Binding a charged surface on a Laceyella DUF4879 protein

How does an antibody grip a surface rich in lysine and arginine? These side chains are long, flexible and well hydrated, so a binder must repay the cost of holding them still and displacing their water. The target, a DUF4879 domain-containing protein from Laceyella, poses this problem at a site made of loops and neighbouring strands. The binder is an antibody Fv, numbered sequentially along each chain rather than by an antibody convention. Every structure here is a prediction, and every outcome is inferred from those predictions, with nothing measured.

Target sequence: MKGMVFMVKKGKGCTYALVTAMLLSGFAFPSVAGAAVTGHVYWSGAGVLYPGESIHSGKVFLPKGTKVLEITQIASGRDGEDPWQGSYEIKLLNRRGQVVDSCLGDNYNFQTTGECYLEGAKTGIHEVQITNLSSPEMNVLSAKLRD

Starting design: VH: EVQLVESGGGLVQPGGSLRLSCAASGFTLSDYEINWVRQAPGKGLEWVGEILAKARGSTTHYAESVKGRFTISRDDSKNSLYLQMNSLKTEDTAVYYCARLEDAWGSPGLDDRTQGPWGQGTTVTVSS VL: DIVMTQTPLSLSVTPGQPASISCKSSQSLVYENDVSLLNWVLQKPGQSPQRLIYEASKRLSGVPDRFSGSGSGTDFTLKISRVEAEDVGVYYCMQETGGITFGQGTKLEIK

Folding the sequences together gives this model.
Amino acid sequence: MKGMVFMVKKGKGCTYALVTAMLLSGFAFPSVAGAAVTGHVYWSGAGVLYPGESIHSGKVFLPKGTKVLEITQIASGRDGEDPWQGSYEIKLLNRRGQVVDSCLGDNYNFQTTGECYLEGAKTGIHEVQITNLSSPEMNVLSAKLRD
Amino acid sequence: EVQLVESGGGLVQPGGSLRLSCAASGFTLSDYEINWVRQAPGKGLEWVGEILAKARGSTTHYAESVKGRFTISRDDSKNSLYLQMNSLKTEDTAVYYCARLEDAWGSPGLDDRTQGPWGQGTTVTVSS
Amino acid sequence: DIVMTQTPLSLSVTPGQPASISCKSSQSLVYENDVSLLNWVLQKPGQSPQRLIYEASKRLSGVPDRFSGSGSGTDFTLKISRVEAEDVGVYYCMQETGGITFGQGTKLEIK
């Protein structure tokens, strides 16, 4: 079964609840294949992250406005029946290293694709960081920063 | 005294390879973004590429004219960075500088920004 | 990416007279809080380049006050109020808002 995991903004814990609804329900992914996003891809990356490690985009020039980080990943290393493996964080940083926006996500031992909506970018150089907060191993198969 | 010193320039044939070095003294190289800039004979300055500070993941970026042929790396234990140049062309003939160019990016600590060091340059000549 | 265009490309000045160099960018250099990330760099004969001005108008320590930078967005000017013999060399504008790119350079000579 192919699951879909939603990212929620880090912060006021009440926005976290959407993630668990999709795991085993047979949820049909909306017809995204027919509605492919045509927005510009500003950066893409991949990598394996151990706890506390991060993927860094480097300098990415962004026009003002909301950006989407689309992430496909799978985690591992926790034993047991619970598919949950840990959590991760996506941050958008401005040129001064200040966090413009962030998302908190959950890792599972099956492949998931999610979208992080990053609001408040001003025109200029930014960096995206994807940090494995607690999974024993997080494999980012694909990450794309787009419109 | 804050200083950058390039070395490794020389004469090389088209298609050849060369590795330039840039040694830093007076500051920790990995705390800063460092850039390679070149200047062809009688021409202006051209940005070649960069390596970001360690806090920014040490990511590298390159000018389109050198992408896929040049690689920047850093050895923190030697406080040095390198420019590996492969598949050299005659248009790569230039003096190559390493320099600390950007204001404040990647360096949250105090930096006086008065005279970010440029090296003295090292000459690369690509000819038959 | 961001193209920097300087005018003039060559300038011959009598000592004690003013000089002015224009730099235009293909895109706005403004980042947060209306600060333009535009630098002026001087390369004296036989020397490595050195930065004179950052953030369009701020002089680095040790740069004489006869040098002044102005402008915002896409249009920038470097002025030397009274040119001295030590000012000879090639002046470059350099942007750092979207990567790093240089203007073509302006050669300053003494008549």
């Amino acid at each position: 079964m192919k699951g879909m995991v939603f990212m929620v903004k880090k912060g006021k814990g009440c926005t976290y609840a959407l993630v668990t609804a999709m795991l085993l329900s047979g949820f049909a992914f909306p017809s995204v294949a027919g509605a492919a996003v045509t927005g510009h891809v500003y950066w893409s990356g991949a990598g394996v992250l151990y706890p506390g490690e991060s993927i860094h985009s480097g300098k990415v020039f962004l026009p003002k406005g909301t950006k989407v980080l689309e992430i496909t990943q799978i985690a591992s290393g926790r034993d047991g029946e619970d598919p949950w493996q840990g959590s991760y964080e996506i941050k958008l940083l401005n040129r001064r290293g200040q966090v413009v926006d962030s998302c908190l996500g959950d890792n599972y031992n099956f492949q998931t694709t999610g979208e992080c909506y990053l609001e408040g970018a001003k025109t200029g150089i930014h960096e995206v960081q994807i940090t494995n907060l607690s999974s024993p191993e997080m494999n980012v198969l694909s990450a794309k920063l787009r419109d | 005294e804050v200083q950058l010193v390039e070395s490794g320039g020389g004469l090389v044939q088209p298609g050849g390879s060369l590795r330039l070095s840039c040694a830093a003294s007076g500051f920790t190289l990995s705390d800063y973004e460092i850039n390679w800039v070149r200047q062809a004979p009688g021409k202006g300055l051209e940005w070649v590429g960069e390596i970001l500070a360690k806090a920014r993941g040490s990511t590298t970026h390159y000018a389109e004219s050198v992408k896929g042929r040049f690689t920047i790396s850093r050895d923190d234990s030697k406080n040095s960075l390198y420019l590996q140049m492969n598949s050299l062309k005659t248009e790569d003939t230039a003096v190559y500088y390493c320099a600390r160019l950007e204001d404040a990016w990647g360096s949250p600590g105090l930096d006086d920004r008065t005279q970010g060091p440029w090296g003295q340059g090292t000459t690369v000549t690509v000819s038959s | 990416d961001i193209v920097m265009t300087q005018t003039p490309l060559s300038l011959s000045v009598t000592p004690g007279q003013p000089a002015s160099i224009s730099c235009k960018s293909s895109q706005s250099l403004v980042y947060e809080n209306d600060v333009s990330l535009l630098n002026w760099v001087l390369q004296k004969p036989g020397q490595s380049p050195q930065r004179l001005i950052y953030e369009a108008s701020k002089r680095l320590s040790g740069v004489p006050d006869r040098f002044s930078g102005s402008g915002s967005g896409t249009d920038f000017t470097l002025k030397i109020s009274r040119v001295e013999a030590e000012d000879v060399g090639v002046y470059y504008c350099m942007q750092e808002t979207g990567g790093i790119t240089f203007g073509q350079g302006t050669k300053l000579e003494i008549k």

In the starting model, heavy-chain E33 and E50 form salt bridges with target K59, light-chain E96 pairs with target R95, and heavy-chain R56 pairs with target E127. Each variant is built on and compared with the template, the best design so far, which is initially the starting design.

1. Light-chain E32R reverses the charge of a CDR-L1 glutamate that hydrogen-bonds to target N94 and lies against target K122. The variant is a far poorer predicted binder, and the template stays. No reliable pose emerges, so the new contacts are unknown. A plausible reason is repulsion between the arginine and the target's nearby basic side chains.

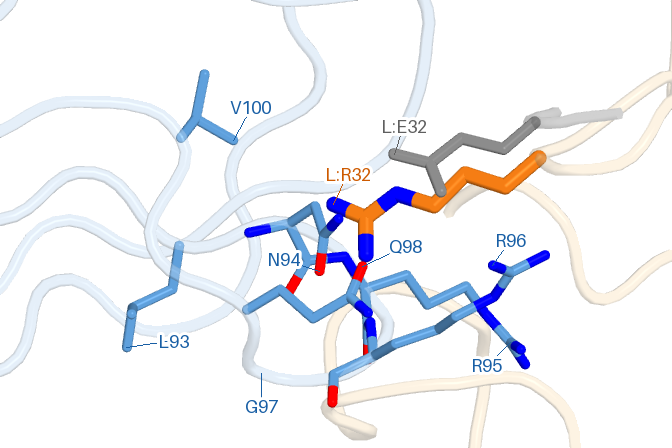
Light-chain E32R is overlaid on the template's pose near target N94, R95 and R96, with the old side chain gray, the new one orange and the target's residues blue. Dashes in these pictures mark polar contacts in a single prediction; some don't hold up in repeat predictions, and the text doesn't count them.

2. Light-chain Y31F removes the hydroxyl from a CDR-L1 tyrosine that rests on target R95. By the score, the variant is level with the template, and it is not kept. The phenylalanine touches target N94, R95 and R96, while heavy-chain L52 loses contact with target G58. The hydroxyl apparently contributes little.

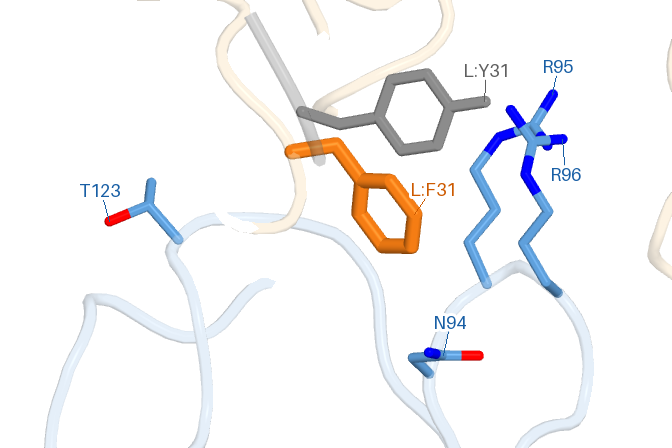
Light-chain Y31F is shown with target N94, R95, R96 and T123.

3. Heavy-chain E50R/L52I alters CDR-H2, where E50 lies against target K59 in a salt bridge and L52 touches target G58 and K59. This variant underperforms badly in silico and is dropped. The complex cannot be modelled with confidence. Turning the lysine's acidic partner into another cation is the likelier cause, although the two substitutions are not tested separately.

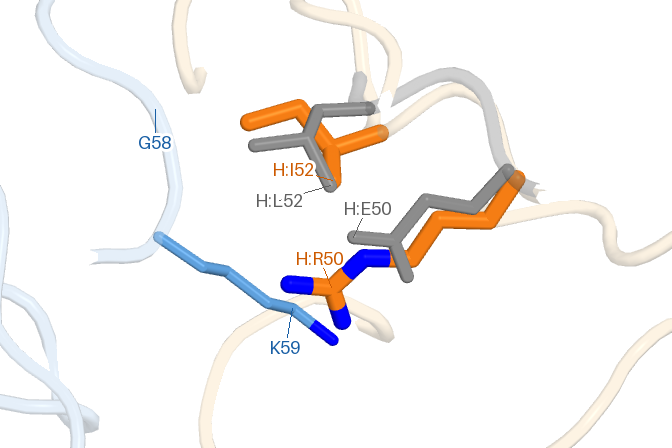
Heavy-chain E50R/L52I is overlaid on the template's pose beside target G58 and K59.

4. Heavy-chain E102K reverses a charge in CDR-H3, at a position with no consistent target contact in this template. Predicted binding is about the same, so E102 stays. The lysine sits near the like charge of target R95 without an evident penalty, perhaps because it remains mobile and solvated. The cost of a charge reversal seems to depend on how engaged the position is.

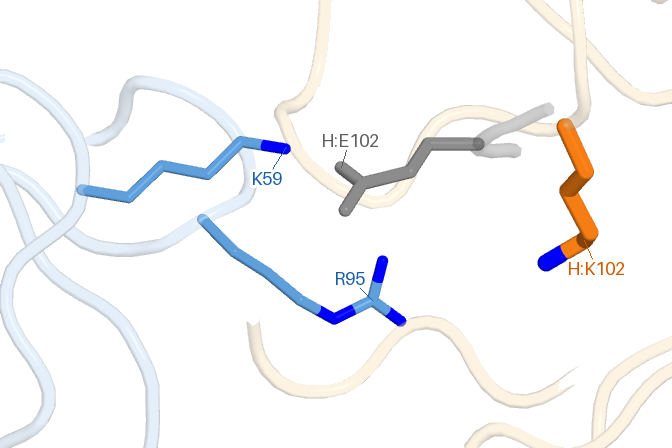
Heavy-chain E102K is shown with target K59 and R95.

5. Light-chain N33Y puts an aromatic ring in place of a CDR-L1 asparagine that only grazes target R96. The variant roughly matches the template in silico and is set aside. The tyrosine leans on target K122. Elsewhere, the backbones of heavy-chain A55 and G57 gain hydrogen bonds to target Q129 and H56, respectively, and heavy-chain R56 settles against target E127. The contacts do not explain why these additions bring no benefit.

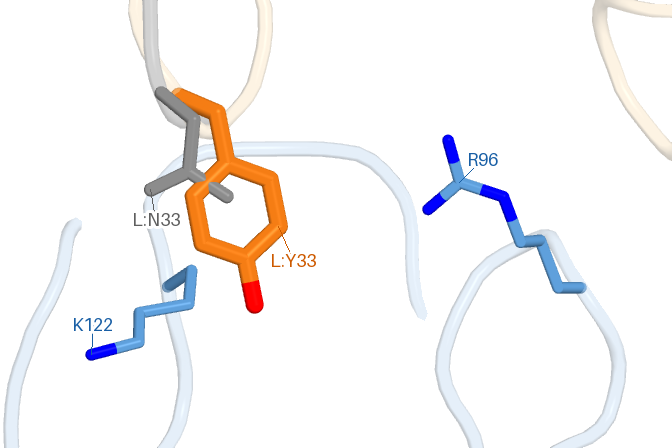
Light-chain N33Y is shown near target R96 and K122, with the template overlaid on the variant's pose.

6. Light-chain G98N adds a side chain to a CDR-L3 glycine that lies at the edge of contact with target F61 and I125. The variant is superior by the score and becomes the template. The asparagine packs against target F61, while heavy-chain L52 loses its contact with target G58. The gain probably comes from covering part of an aromatic ring that glycine leaves exposed.

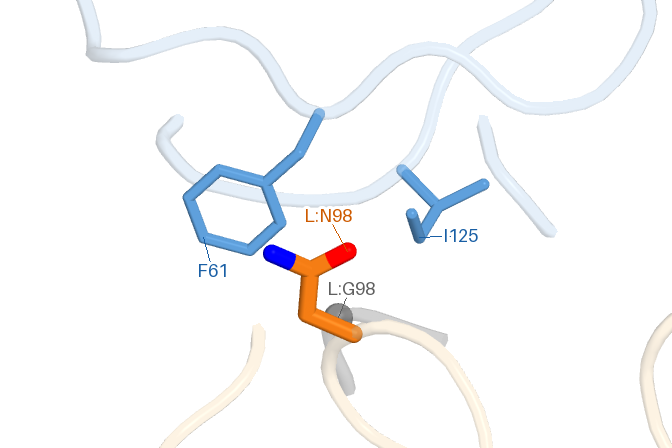
Light-chain G98N is shown with target F61 and I125.

7. Light-chain T97F enlarges the adjacent CDR-L3 residue, a threonine that only brushes target F61, R95 and I125. In silico, this variant outperforms the template by a wide margin, and F97 is carried forward with N98. The ring lies against target F61 and G124, and the residue's backbone hydrogen-bonds to target R95. Light-chain Y31 also gains contact with target R96. The phenylalanine likely fills space that threonine cannot, burying nonpolar surface and helping to seat the loop.

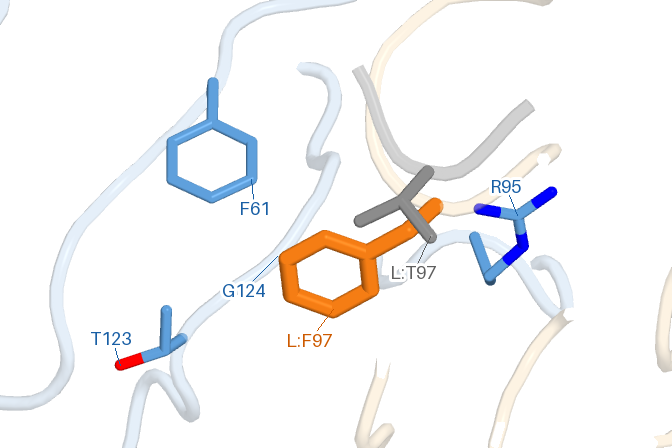
Light-chain T97F is shown with target F61, R95, T123 and G124.

8. Light-chain G99F places a ring at the next CDR-L3 position, where glycine makes no lasting contact with the target. The result is neither a better nor a poorer predicted binder, and the template is unchanged. The phenylalanine reaches target K59, but a salt bridge that heavy-chain E102 makes with target R95 in the current template is lost. The two effects may offset each other.

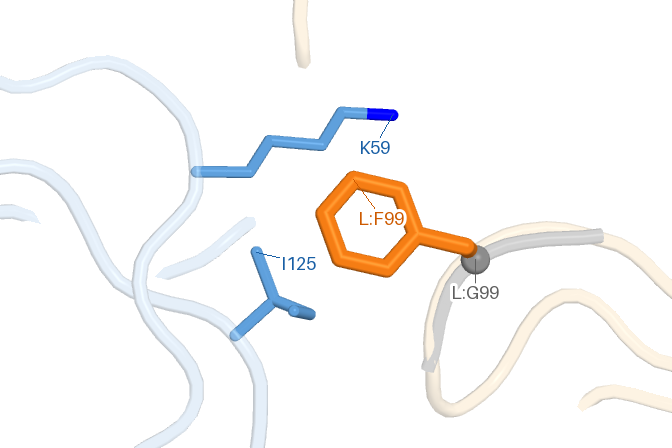
Light-chain G99F is shown with target K59 and I125.

9. Heavy-chain G57S adds a small polar side chain to a CDR-H2 glycine that scarcely meets target H56. By the score the variant is far inferior, so glycine stays. The serine does pack against H56, and that contact alone does not explain the loss. Glycine can adopt backbone angles that strain other residues, so this loop may need such a conformation, or it may have little room for a side chain.

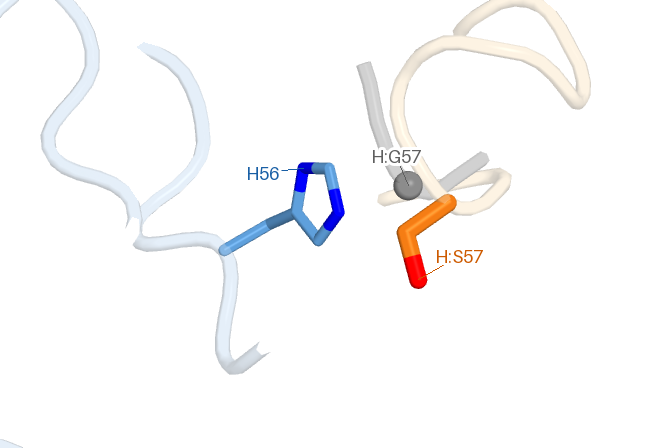
Heavy-chain G57S is shown beside target H56.

10. Heavy-chain R56F replaces a CDR-H2 arginine that lies along target E127, forms a salt bridge with it, and hydrogen-bonds to the backbone of target N94 and R95. The variant is a poorer predicted binder and is not kept. The ring still touches E127 but makes none of those polar interactions. Heavy-chain W105 gains contact with target N94, while light-chain E32 loses contact with target K122. Bulk alone seems unable to replace arginine's charge and hydrogen-bond donors.

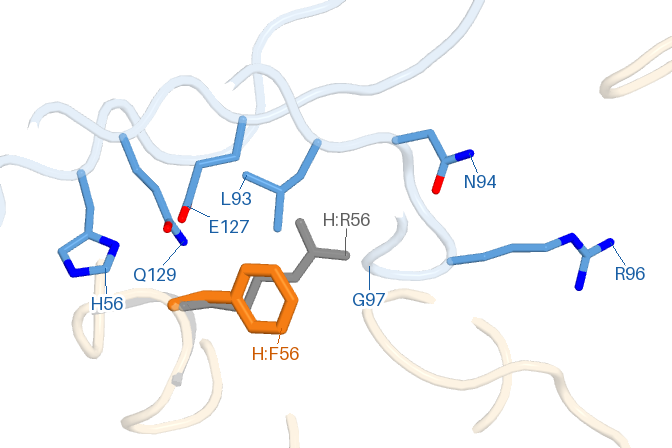
Heavy-chain R56F is shown among target residues including H56, N94, E127 and Q129.

11. Heavy-chain L52G/S107G removes a CDR-H2 side chain that rests on target K59 and a CDR-H3 side chain with no regular target partner. The score hardly moves, and the template stands. Neither glycine holds a contact with the target, though heavy-chain L110 now touches target R96. The leucine at 52 looks dispensable, possibly because other residues already surround K59, but compensation by the second substitution cannot be excluded.

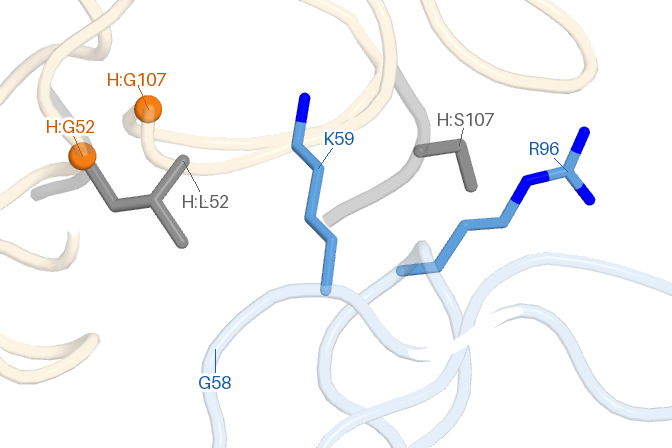
Heavy-chain L52G/S107G is shown with target G58, K59 and R96.

12. Heavy-chain R56Y/light-chain E32D exchanges the arginine that engages target E127 and the backbone of N94 and R95, and shortens the glutamate that lies against target K122. The pair underperforms severely in silico and is discarded. There is no trustworthy pose to inspect. Losing the arginine plausibly hurts, as it does with R56F, and aspartate may not reach as far as glutamate, but the loss cannot be apportioned between them.

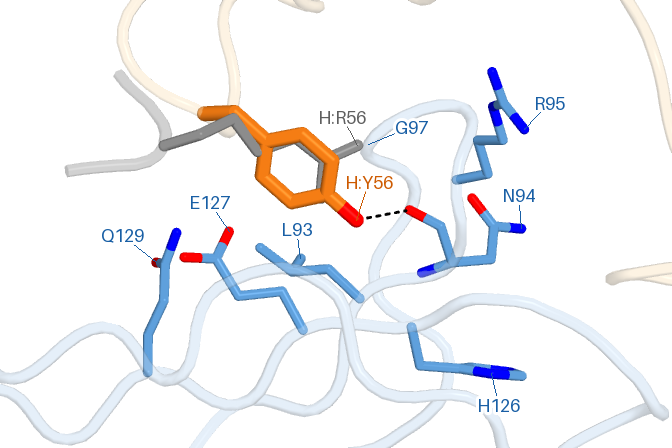
Heavy-chain R56Y is shown among target residues including N94, R95, E127 and Q129.

13. Heavy-chain G57H/P108G changes the CDR-H2 glycine that skims target H56 and a CDR-H3 proline in marginal contact with target R96. A much poorer predicted binder results, and neither substitution is kept. The histidine packs against target H56, while the new glycine has no stable contact. The outcome fits the need for glycine at 57 suggested by G57S, although removing the proline may also loosen CDR-H3.

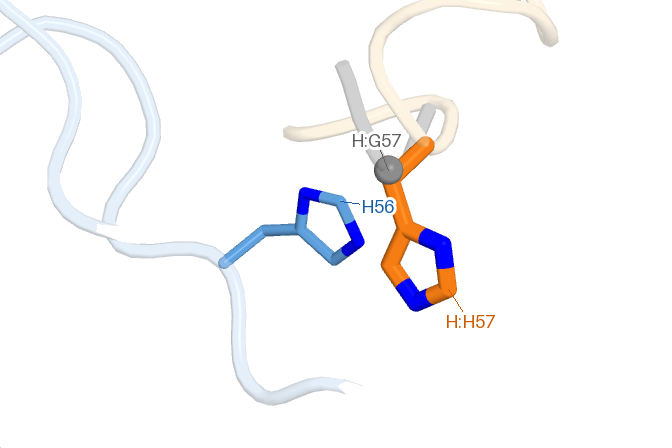
Heavy-chain G57H is shown beside target H56.

14. Light-chain Y31D/G99F puts an acid in place of the CDR-L1 tyrosine lying on target R95 and R96, and again adds a ring at the unengaged CDR-L3 glycine. The variant outperforms the template in silico, and both substitutions are kept. D31 forms a salt bridge with target R96, F99 rests on target K59, and light-chain E32 regains its hydrogen bond to target N94. Since G99F alone makes little difference on the same template, the gain probably comes from Y31D and its charge pairing. Whether it also needs F99 is untested.

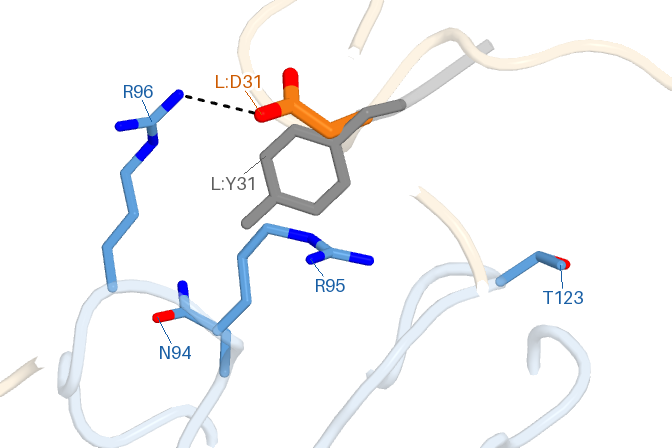
Light-chain Y31D is shown with target N94, R95, R96 and T123.

The best design overall is variant 14, which carries light-chain Y31D/T97F/G98N/G99F with the starting heavy chain. It is a far better predicted binder than the starting design, and its interface is modelled with confidence.

Final design: VH: EVQLVESGGGLVQPGGSLRLSCAASGFTLSDYEINWVRQAPGKGLEWVGEILAKARGSTTHYAESVKGRFTISRDDSKNSLYLQMNSLKTEDTAVYYCARLEDAWGSPGLDDRTQGPWGQGTTVTVSS VL: DIVMTQTPLSLSVTPGQPASISCKSSQSLVDENDVSLLNWVLQKPGQSPQRLIYEASKRLSGVPDRFSGSGSGTDFTLKISRVEAEDVGVYYCMQEFNFITFGQGTKLEIK

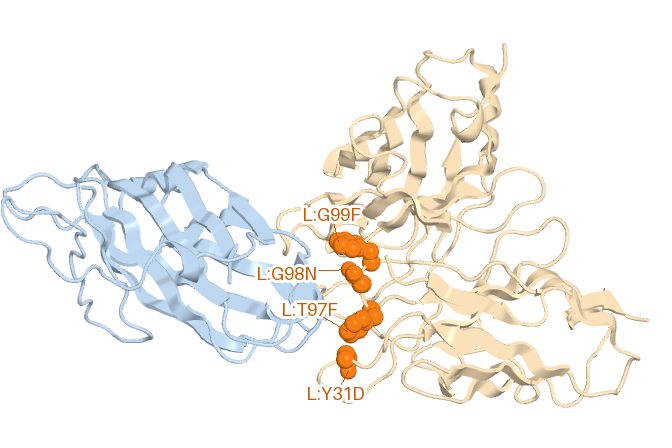
The whole final complex is shown with the target pale blue, the binder pale orange and the side chains that differ from the start as orange spheres.

Against this target, the predictions favor matching the charges at the interface. Target K59 is met by the acids of heavy-chain E33 and E50, while heavy-chain T59 and H61 cover the stretch from target H56 to K59. On the neighbouring loop, target R96 pairs with light-chain D31, and light-chain E32 engages target N94 and K122. Target E127 calls for the opposite charge, supplied by heavy-chain R56.

The predictions also favor filling the space beside target F61. The largest single gain comes from an aromatic ring at light-chain 97, which in the final model touches target F61, T123 and G124, and an asparagine at light-chain 98 adds to the packing on F61.

They disfavor arginine at light-chain 32, an aromatic residue in place of heavy-chain R56, and a side chain at heavy-chain 57. Arginine at heavy-chain 50 is probably also best avoided. Extra contacts alone, such as those of a ring at light-chain 33 or 99, bring no clear gain in predicted binding.